Mutating a minibinder against a Sphingomonas antitoxin domain

The surface covered by the binder was a largely nonpolar stretch of helices and loops in the C-terminal half of the target, an antitoxin Xre/MbcA/ParS-like toxin-binding domain-containing protein from Sphingomonas. Tryptophans, leucines and alanines made up much of it, with arginines along one side. Every structure and binding outcome here was a computed prediction, with no measurement behind it.

Target sequence: MSAEAPRPVVPLTGILARWDAVAVRWGLSGDECSALLGLGNEGPVHLVATYDPSSAERRMRLLVEFDPVLIAVLGNEVRIRAWLRRGNRNLGDRSPLEVMSQSPDWIRWLIDALGIAA

Starting binder sequence: MSEEELELMRRMLISLFESLGEFILKAIESGDGDDEDGERVFRVESAMTYRLERILEELEEERRRRREEEEE

Structure prediction before any mutation:
Amino acid sequence: MSAEAPRPVVPLTGILARWDAVAVRWGLSGDECSALLGLGNEGPVHLVATYDPSSAERRMRLLVEFDPVLIAVLGNEVRIRAWLRRGNRNLGDRSPLEVMSQSPDWIRWLIDALGIAA
Amino acid sequence: MSEEELELMRRMLISLFESLGEFILKAIESGDGDDEDGERVFRVESAMTYRLERILEELEEERRRRREEEEE
């Protein structure tokens, strides 16, 4: 096995445009966008000082991947917007948006779990 | 994956998938459904069952592993 470092050249501007469309479809506020990307609105100064663009890009790519899964499962924007914000009592009243904001691993988990239903 | 993480995943699966089905079923009941909603509900329920079975299998394996470590 030869060592290879192929990274697909995925234009960031293309992902940003798709993310903007997702943010509009999901009706995300600026605060919700920041939370989903791991940026925080009022984070401590040390969080701001250590911003990692590749982490936010990874989250954008995951969220862009999740959007068509949600469309397939729920059928329309009205349902998507409502479901994403519904508090779940078994999860301490956290919504799917809040769960996804905690970790990109939860975004990946949701994609994989719900993708079977797509 | 720890037993605690698997239990959290189990609660996540049940809570979130049941809410997905509930949204679709309420739309059907209120006349806002579409022709594909029956299939969507079926797919959500089938996916939940499949994923739940996988989580329960992993929980059993992790509990067995923990018992073996305690006996040593």
């Amino acid at each position: 096995m030869s060592a290879e470092a192929p990274r697909p050249v995925v234009p960031l501007t293309g992902i940003l445009a798709r993310w903007d469309a997702v943010a509009v479809r999901w009706g995300l506020s600026g605060d919700e966008c920041s939370a989903l990307l791991g940026l925080g609105n009022e984070g401590p100064v040390h969080l701001v000082a250590t911003y990692d663009p590749s982490s936010a890009e990874r989250r954008m790519r995951l969220l862009v991947e999740f959007d068509p899964v949600l469309i397939a499962v729920l059928g329309n924007e009205v349902r998507i917007r409502a479901w994403l914000r519904r508090g779940n009592r078994n999860l301490g009243d956290r919504s799917p948006l809040e769960v996804m904001s905690q970790s990109p691993d939860w975004i990946r988990w949701l994609i994989d779990a719900l993708g079977i239903a797509a | 994956m720890s037993e605690e993480e698997l239990e959290l995943m189990r609660r996540m699966l049940i809570s979130l998938f049941e809410s997905l089905g509930e949204f679709i079923l309420k739309a059907i009941e209120s006349g806002d459904g579409d022709d594909e909603d029956g299939e969507r509900v079926f797919r959500v329920e089938s996916a939940m069952t499949y994923r739940l079975e996988r989580i329960l299998e992993e929980l059993e394996e992790e509990r067995r592993r923990r018992r073996e470590e305690e006996e040593e």

The 72-residue binder met this surface with two helices. Helix 1 lay across target W83, L91, W106, W109 and L114, while helix 2 reached target A72, R79, I116 and A117. Each round mutated the parent, the best binder up to that point.

Round 1 tried L16I, and by the model's reckoning the variant bound about as well as the parent. In helix 1, the leucine had touched target W83, L91 and P96. The isoleucine kept W83 and exchanged the others for L110, suggesting that either shape could find nonpolar partners here. The parent was kept.

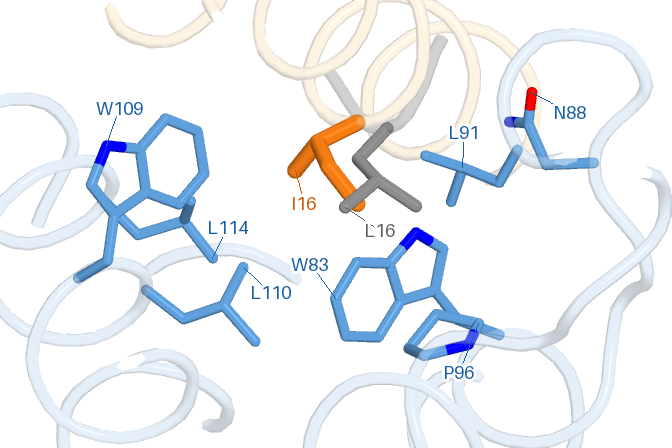
L16I near target W83, L91, P96 and L110, with the old side chain in gray, the new one in orange and target residues in blue. Only one of the repeated predictions is pictured each time, with dashes for its possible hydrogen bonds; the discussion ignores those that don't recur across predictions.

Round 2, D37E, was a large predicted regression from the parent. The aspartate in helix 2 had formed a salt bridge with target R79, and with glutamate the binder could not be placed reliably. Since the charge was unchanged, the extra methylene may have put the carboxylate in an unsuitable position. The mutation was dropped.

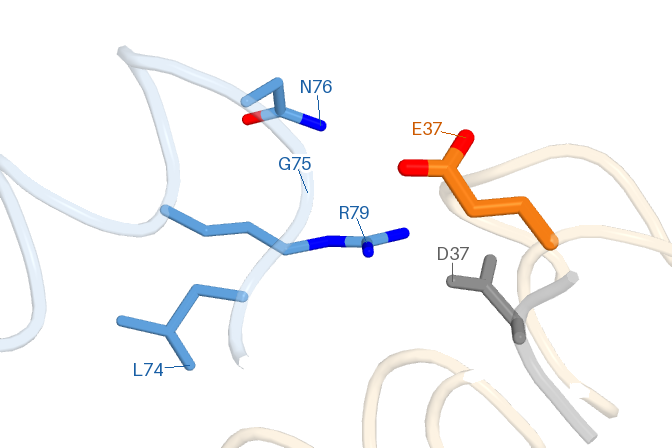
D37E with target L74, G75, N76 and R79.

With M12E in round 3, binding was expected to fall sharply. The helix 1 methionine had nestled among target L91, V99, W106 and W109, whereas the variant gave no dependable complex. Burying a carboxylate among such nonpolar residues would probably cost it its hydration with little in return. M12 stayed.

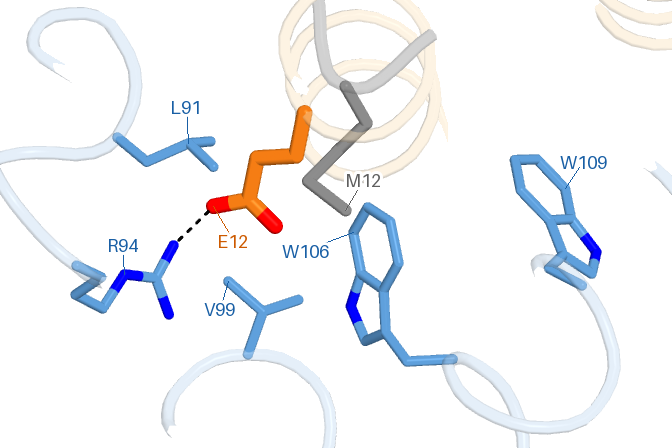
M12E with target L91, V99, W106 and W109.

The F17L variant of round 4 showed better predicted binding. Both side chains reached from helix 1 to target A113 and L114, so the differences lay elsewhere. Binder L13 and L16 gained target L110 and binder R40 gained V73, while L8 left W106, M12 left W109 and S15 lost its hydrogen bond to N88. The smaller residue may have let this particular helix settle differently. The variant became the parent.

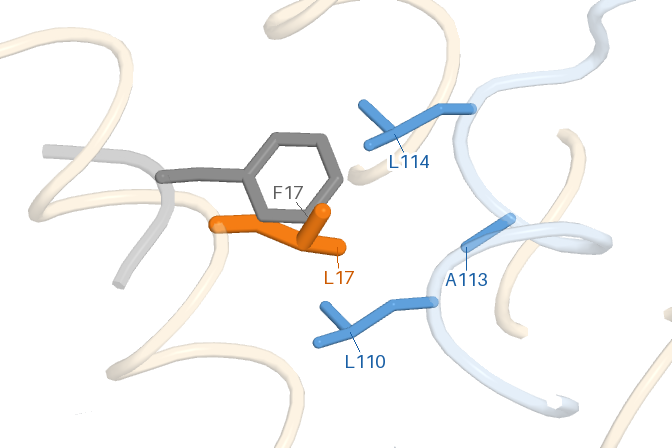
F17L with target L110, A113 and L114.

Round 5 examined L17G/R40L/R51Y/I55V, which greatly diminished modelled binding. In the parent, L17 had touched target A113 and L114, and R40 had hydrogen-bonded to the A72 backbone. Farther along helix 2, R51 had rested against target A113 and G115, and I55 against D112 and A113. No trustworthy arrangement emerged for the variant. Glycine removes packing surface and tends to destabilize helices, and leucine cannot replace arginine's hydrogen bond, but no single mutation could be blamed. The set was discarded.

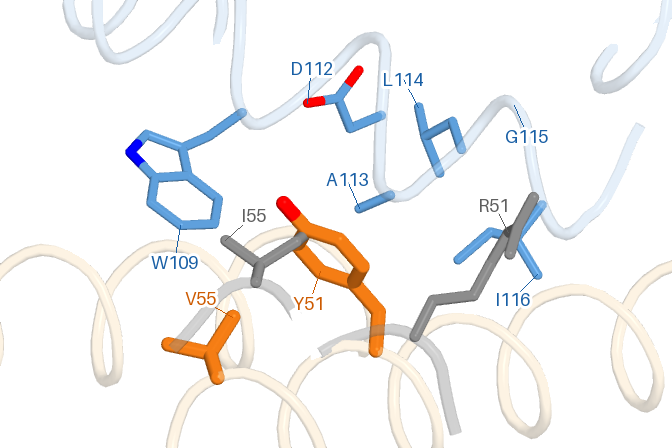
R51Y and I55V with target W109, D112, A113, G115 and I116.

When I24L was introduced in round 6, the predicted complex was weaker. The helix 1 isoleucine had only grazed target V73, L74 and R79, and the leucine made firmer contact with L74. Binder F23 and A47 also gained contacts, but S19 lost its hydrogen bond to target W83, R40 left V73 and I55 left A113. Closer local packing apparently came at the expense of the wider fit, and I24 was retained.

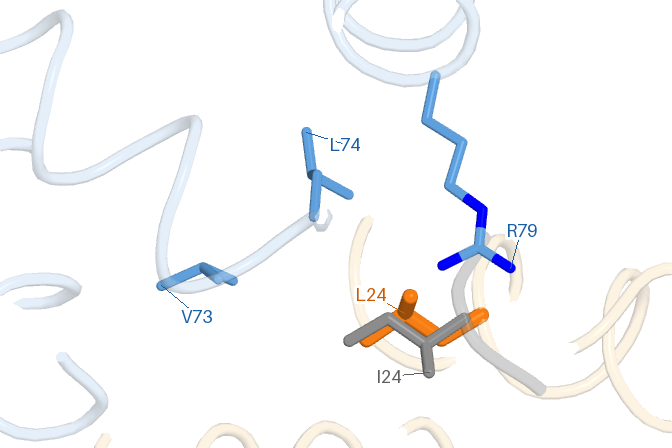
I24L with target V73, L74 and R79.

Round 7 combined L13A/S15E/L20V/G21L, and the model judged the result a stronger binder than the parent. All lay in helix 1. L13 had leaned on target W109 and L110, whereas alanine only brushed W109 and A113. Position 15 moved from target L91 to N90, and V20 kept the leucine's partners, V73, L74, W83 and L114. Position 21 had no consistent partner either way, though replacing glycine may have steadied the helix. Binder M12 and L16 shifted from target L91 toward W109, with L16 also gaining W83. The credit could not be divided, and the whole set was carried forward.

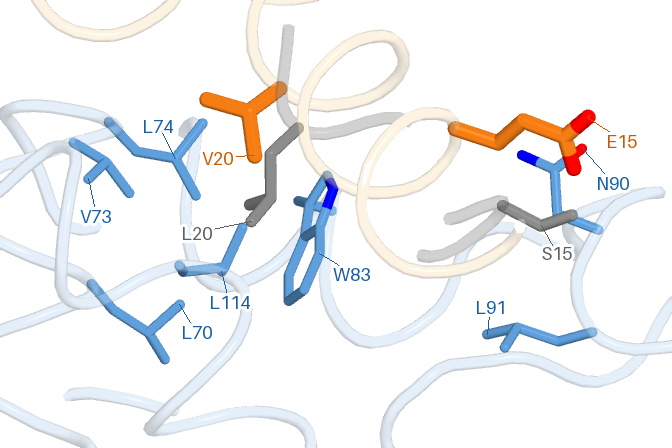
L20V and S15E with target V73, L74, W83, N90, L91 and L114.

Round 8, M9L/R51Y, was a predicted improvement on the parent. In helix 1, L9 kept the methionine's contact with target W109 but not W106. In helix 2, R51 had hydrogen-bonded to the backbone of target D112 and A113 and touched A113 and I116; tyrosine kept the D112 bond and the I116 contact. A rigid ring might suit that surface better than a flexible arginine, but the contacts did not explain the gain, and neither mutation was tested alone. Both entered the parent, showing that R51Y, part of the round 5 set, could be accommodated.

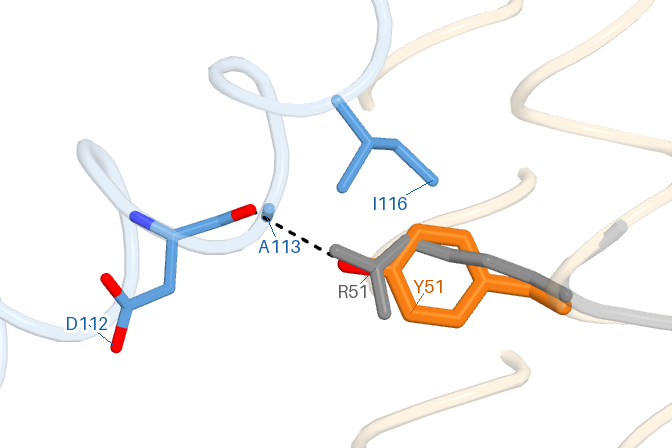
R51Y with target D112, A113 and I116.

In round 9, L16I was tried on this newer parent, and binding was expected to stay about level. Isoleucine preserved the contacts with target W83, W109 and L110, giving up L114. As in round 1, the site seemed indifferent to where the side chain branched. Leucine remained.

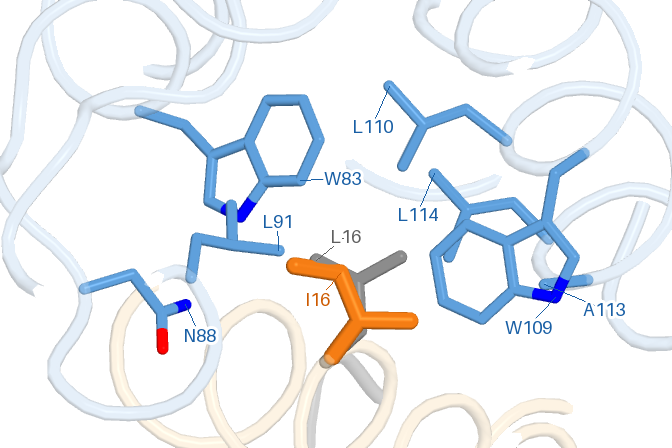
L16I with target W83, W109, L110 and L114.

The I24V/R40G variant of round 10 showed much poorer predicted binding. Position 24 stayed at the margin of the interface. R40, despite lying near the similarly charged target R79, had hydrogen-bonded to the A72 backbone and touched G75, while glycine made no lasting contact. Binder V20 also lost target V73 and L74, and the S19 bond to W83 disappeared, despite new contacts from E15 and F23. Losing the arginine's anchorage was a plausible cause, although I24V could have contributed. Neither was kept.

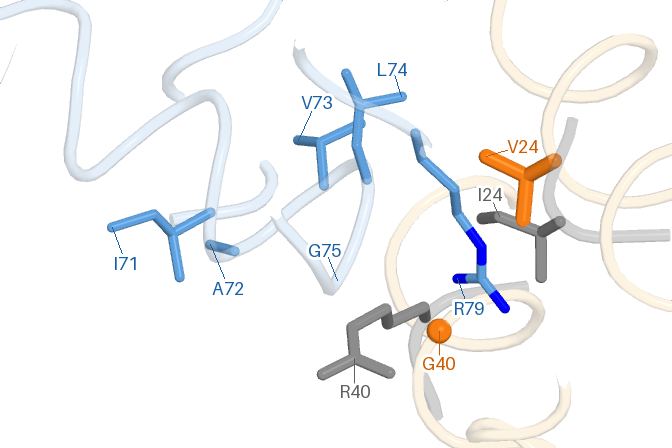
R40G and I24V with target A72, V73, L74, G75 and R79.

Round 11 examined L9W/E15L/R40T/V44L, and computed binding was strongly reduced. W9 spread from target W109 onto D112 and A113, L15 added a backbone hydrogen bond to N90, and L44 pressed against A117, which valine had only skimmed. However, T40 touched target V73 without the arginine's bond to A72, binder L16 lost W83 and L114, and S19 again lost W83. Added bulk may have displaced helix 1 from its seat. Every replacement of R40 had accompanied a large predicted loss, though always alongside other mutations. The parent stood.

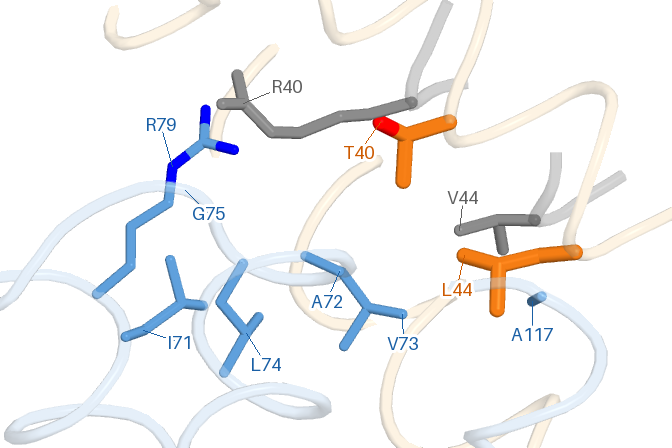
R40T and V44L with target A72, V73, G75, R79 and A117.

When A13R was introduced in round 12, the modelled complex was looser. Arginine lay against target W109 and A113, which alanine had scarcely reached, and no other contacts changed. The contacts therefore did not explain the decline, though confining a flexible, charged side chain beside a nonpolar surface may have been costly. Alanine was retained.

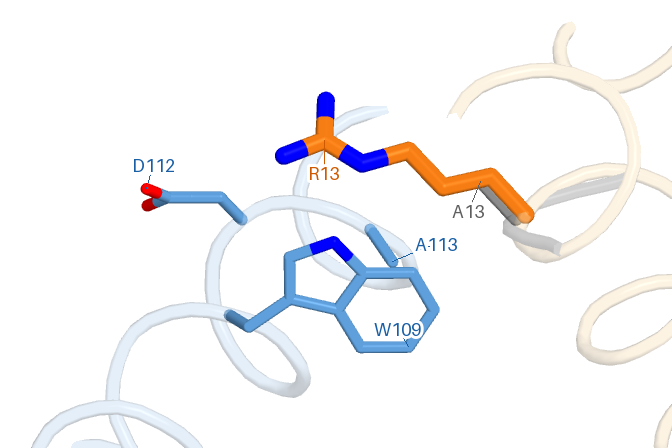
A13R with target W109, D112 and A113.

Round 13 tried L17F, which by the model's reckoning bound more strongly than the parent. Leucine had by now been touching only target L114, and the ring reached A113 as well. Binder M12 regained target L91, and E15 gained a salt bridge with R86 and contact with N88, while a backbone hydrogen bond from binder D32 to R79 was lost. This reversed round 4, so the preferred size at position 17 evidently depended on its surroundings; the intervening L13A and L20V mutations may have made room for the ring. F17 was carried forward.

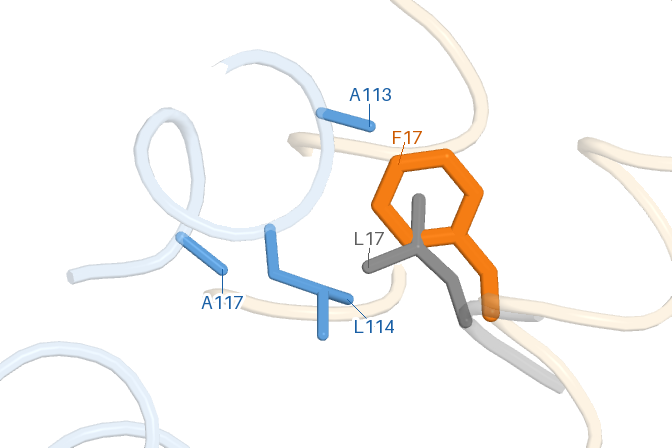
L17F with target A113, L114 and A117.

With L9M/V20L in round 14, binding was expected to decrease greatly. Both mutations restored starting residues, and each kept the same target partners: W109 for position 9, and V73, L74, W83 and L114 for position 20. Elsewhere, binder A13 gained target W109, but E15 lost its R86 salt bridge, F17 lost L114 and V44 lost V73. The larger L20 may have crowded F17, which would fit the earlier benefit of F17L when L20 was present, but L9M was not ruled out. Both were rejected.

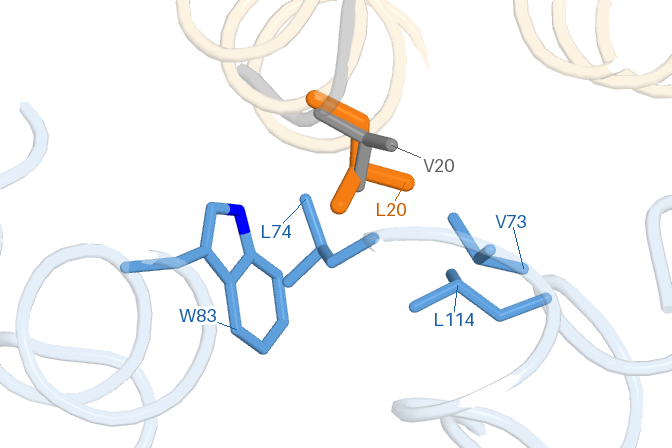
V20L with target V73, L74, W83 and L114.

Round 15, Y51W, was a predicted step down from the parent. In this parent the tyrosine had hydrogen-bonded to target W109 and touched A113 and I116. Tryptophan kept those nonpolar contacts, added D112 and bonded to the A113 backbone instead of W109, while binder V44 lost target V73. The bulkier ring may have nudged helix 2 out of position. Y51 stayed.

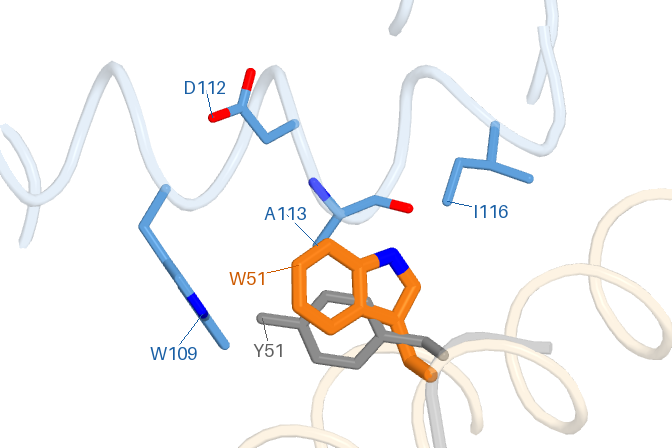
Y51W with target W109, D112, A113 and I116.

The R43E variant of round 16 showed far poorer predicted binding. From helix 2, the arginine had hydrogen-bonded to the backbone of target A72 and A117 and rested against A117. With glutamate, no credible binding mode was found. Arginine can donate hydrogen bonds to backbone carbonyls, whereas a carboxylate cannot and would probably be repelled. R43 was kept.

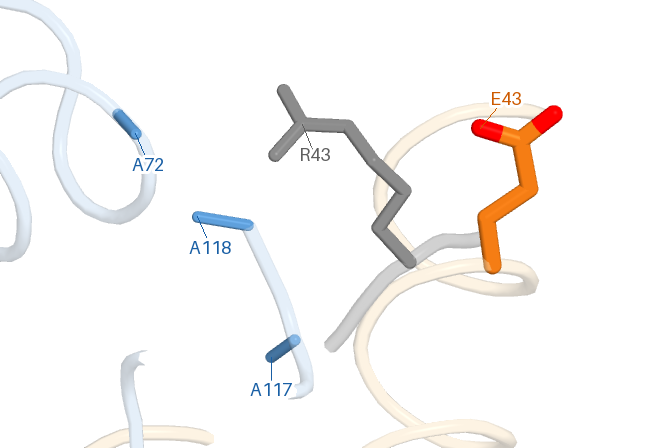
R43E with target A72, A117 and A118.

The best design overall came from round 13. It carried M9L/L13A/S15E/L20V/G21L/R51Y, had a confidently modelled interface, and was predicted to bind far better than the start.

Final binder sequence: MSEEELELLRRMAIELFESVLEFILKAIESGDGDDEDGERVFRVESAMTYYLERILEELEEERRRRREEEEE

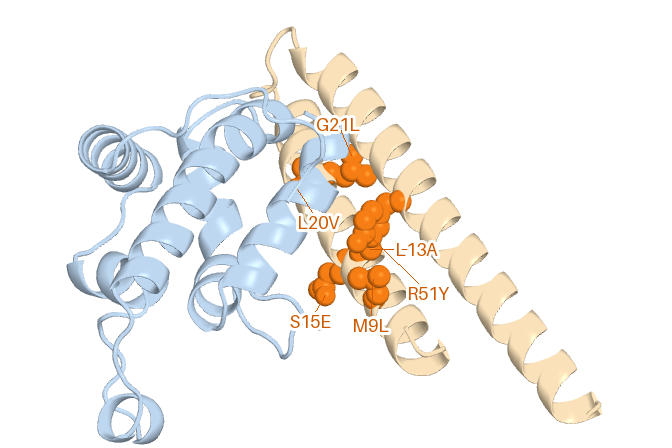
The final complex, with the target in pale blue, the binder in pale orange and side chains differing from the start as orange spheres.

Against this target, the predictions favored a closely fitted nonpolar core on helix 1: M12 against target L91, W106 and W109, leucine or isoleucine at 16 against W83 and L110, and F17 against A113 and L114 in the company of L9, A13 and the compact V20. Around that core, binder E15 and E22 paired with target R86, S19 hydrogen-bonded to W83, and F23 covered A82 and W83, although these were not tested individually. On helix 2, they favored the short acid D37 facing target R79, arginine at 43 and probably 40 to engage the target backbone, and tyrosine over tryptophan at 51. They argued against glutamate at 12, 37 or 43, arginine at 13, and leucine at 24. Added local contact was often no help, especially in variants that lost the hydrogen bond between binder S19 and target W83.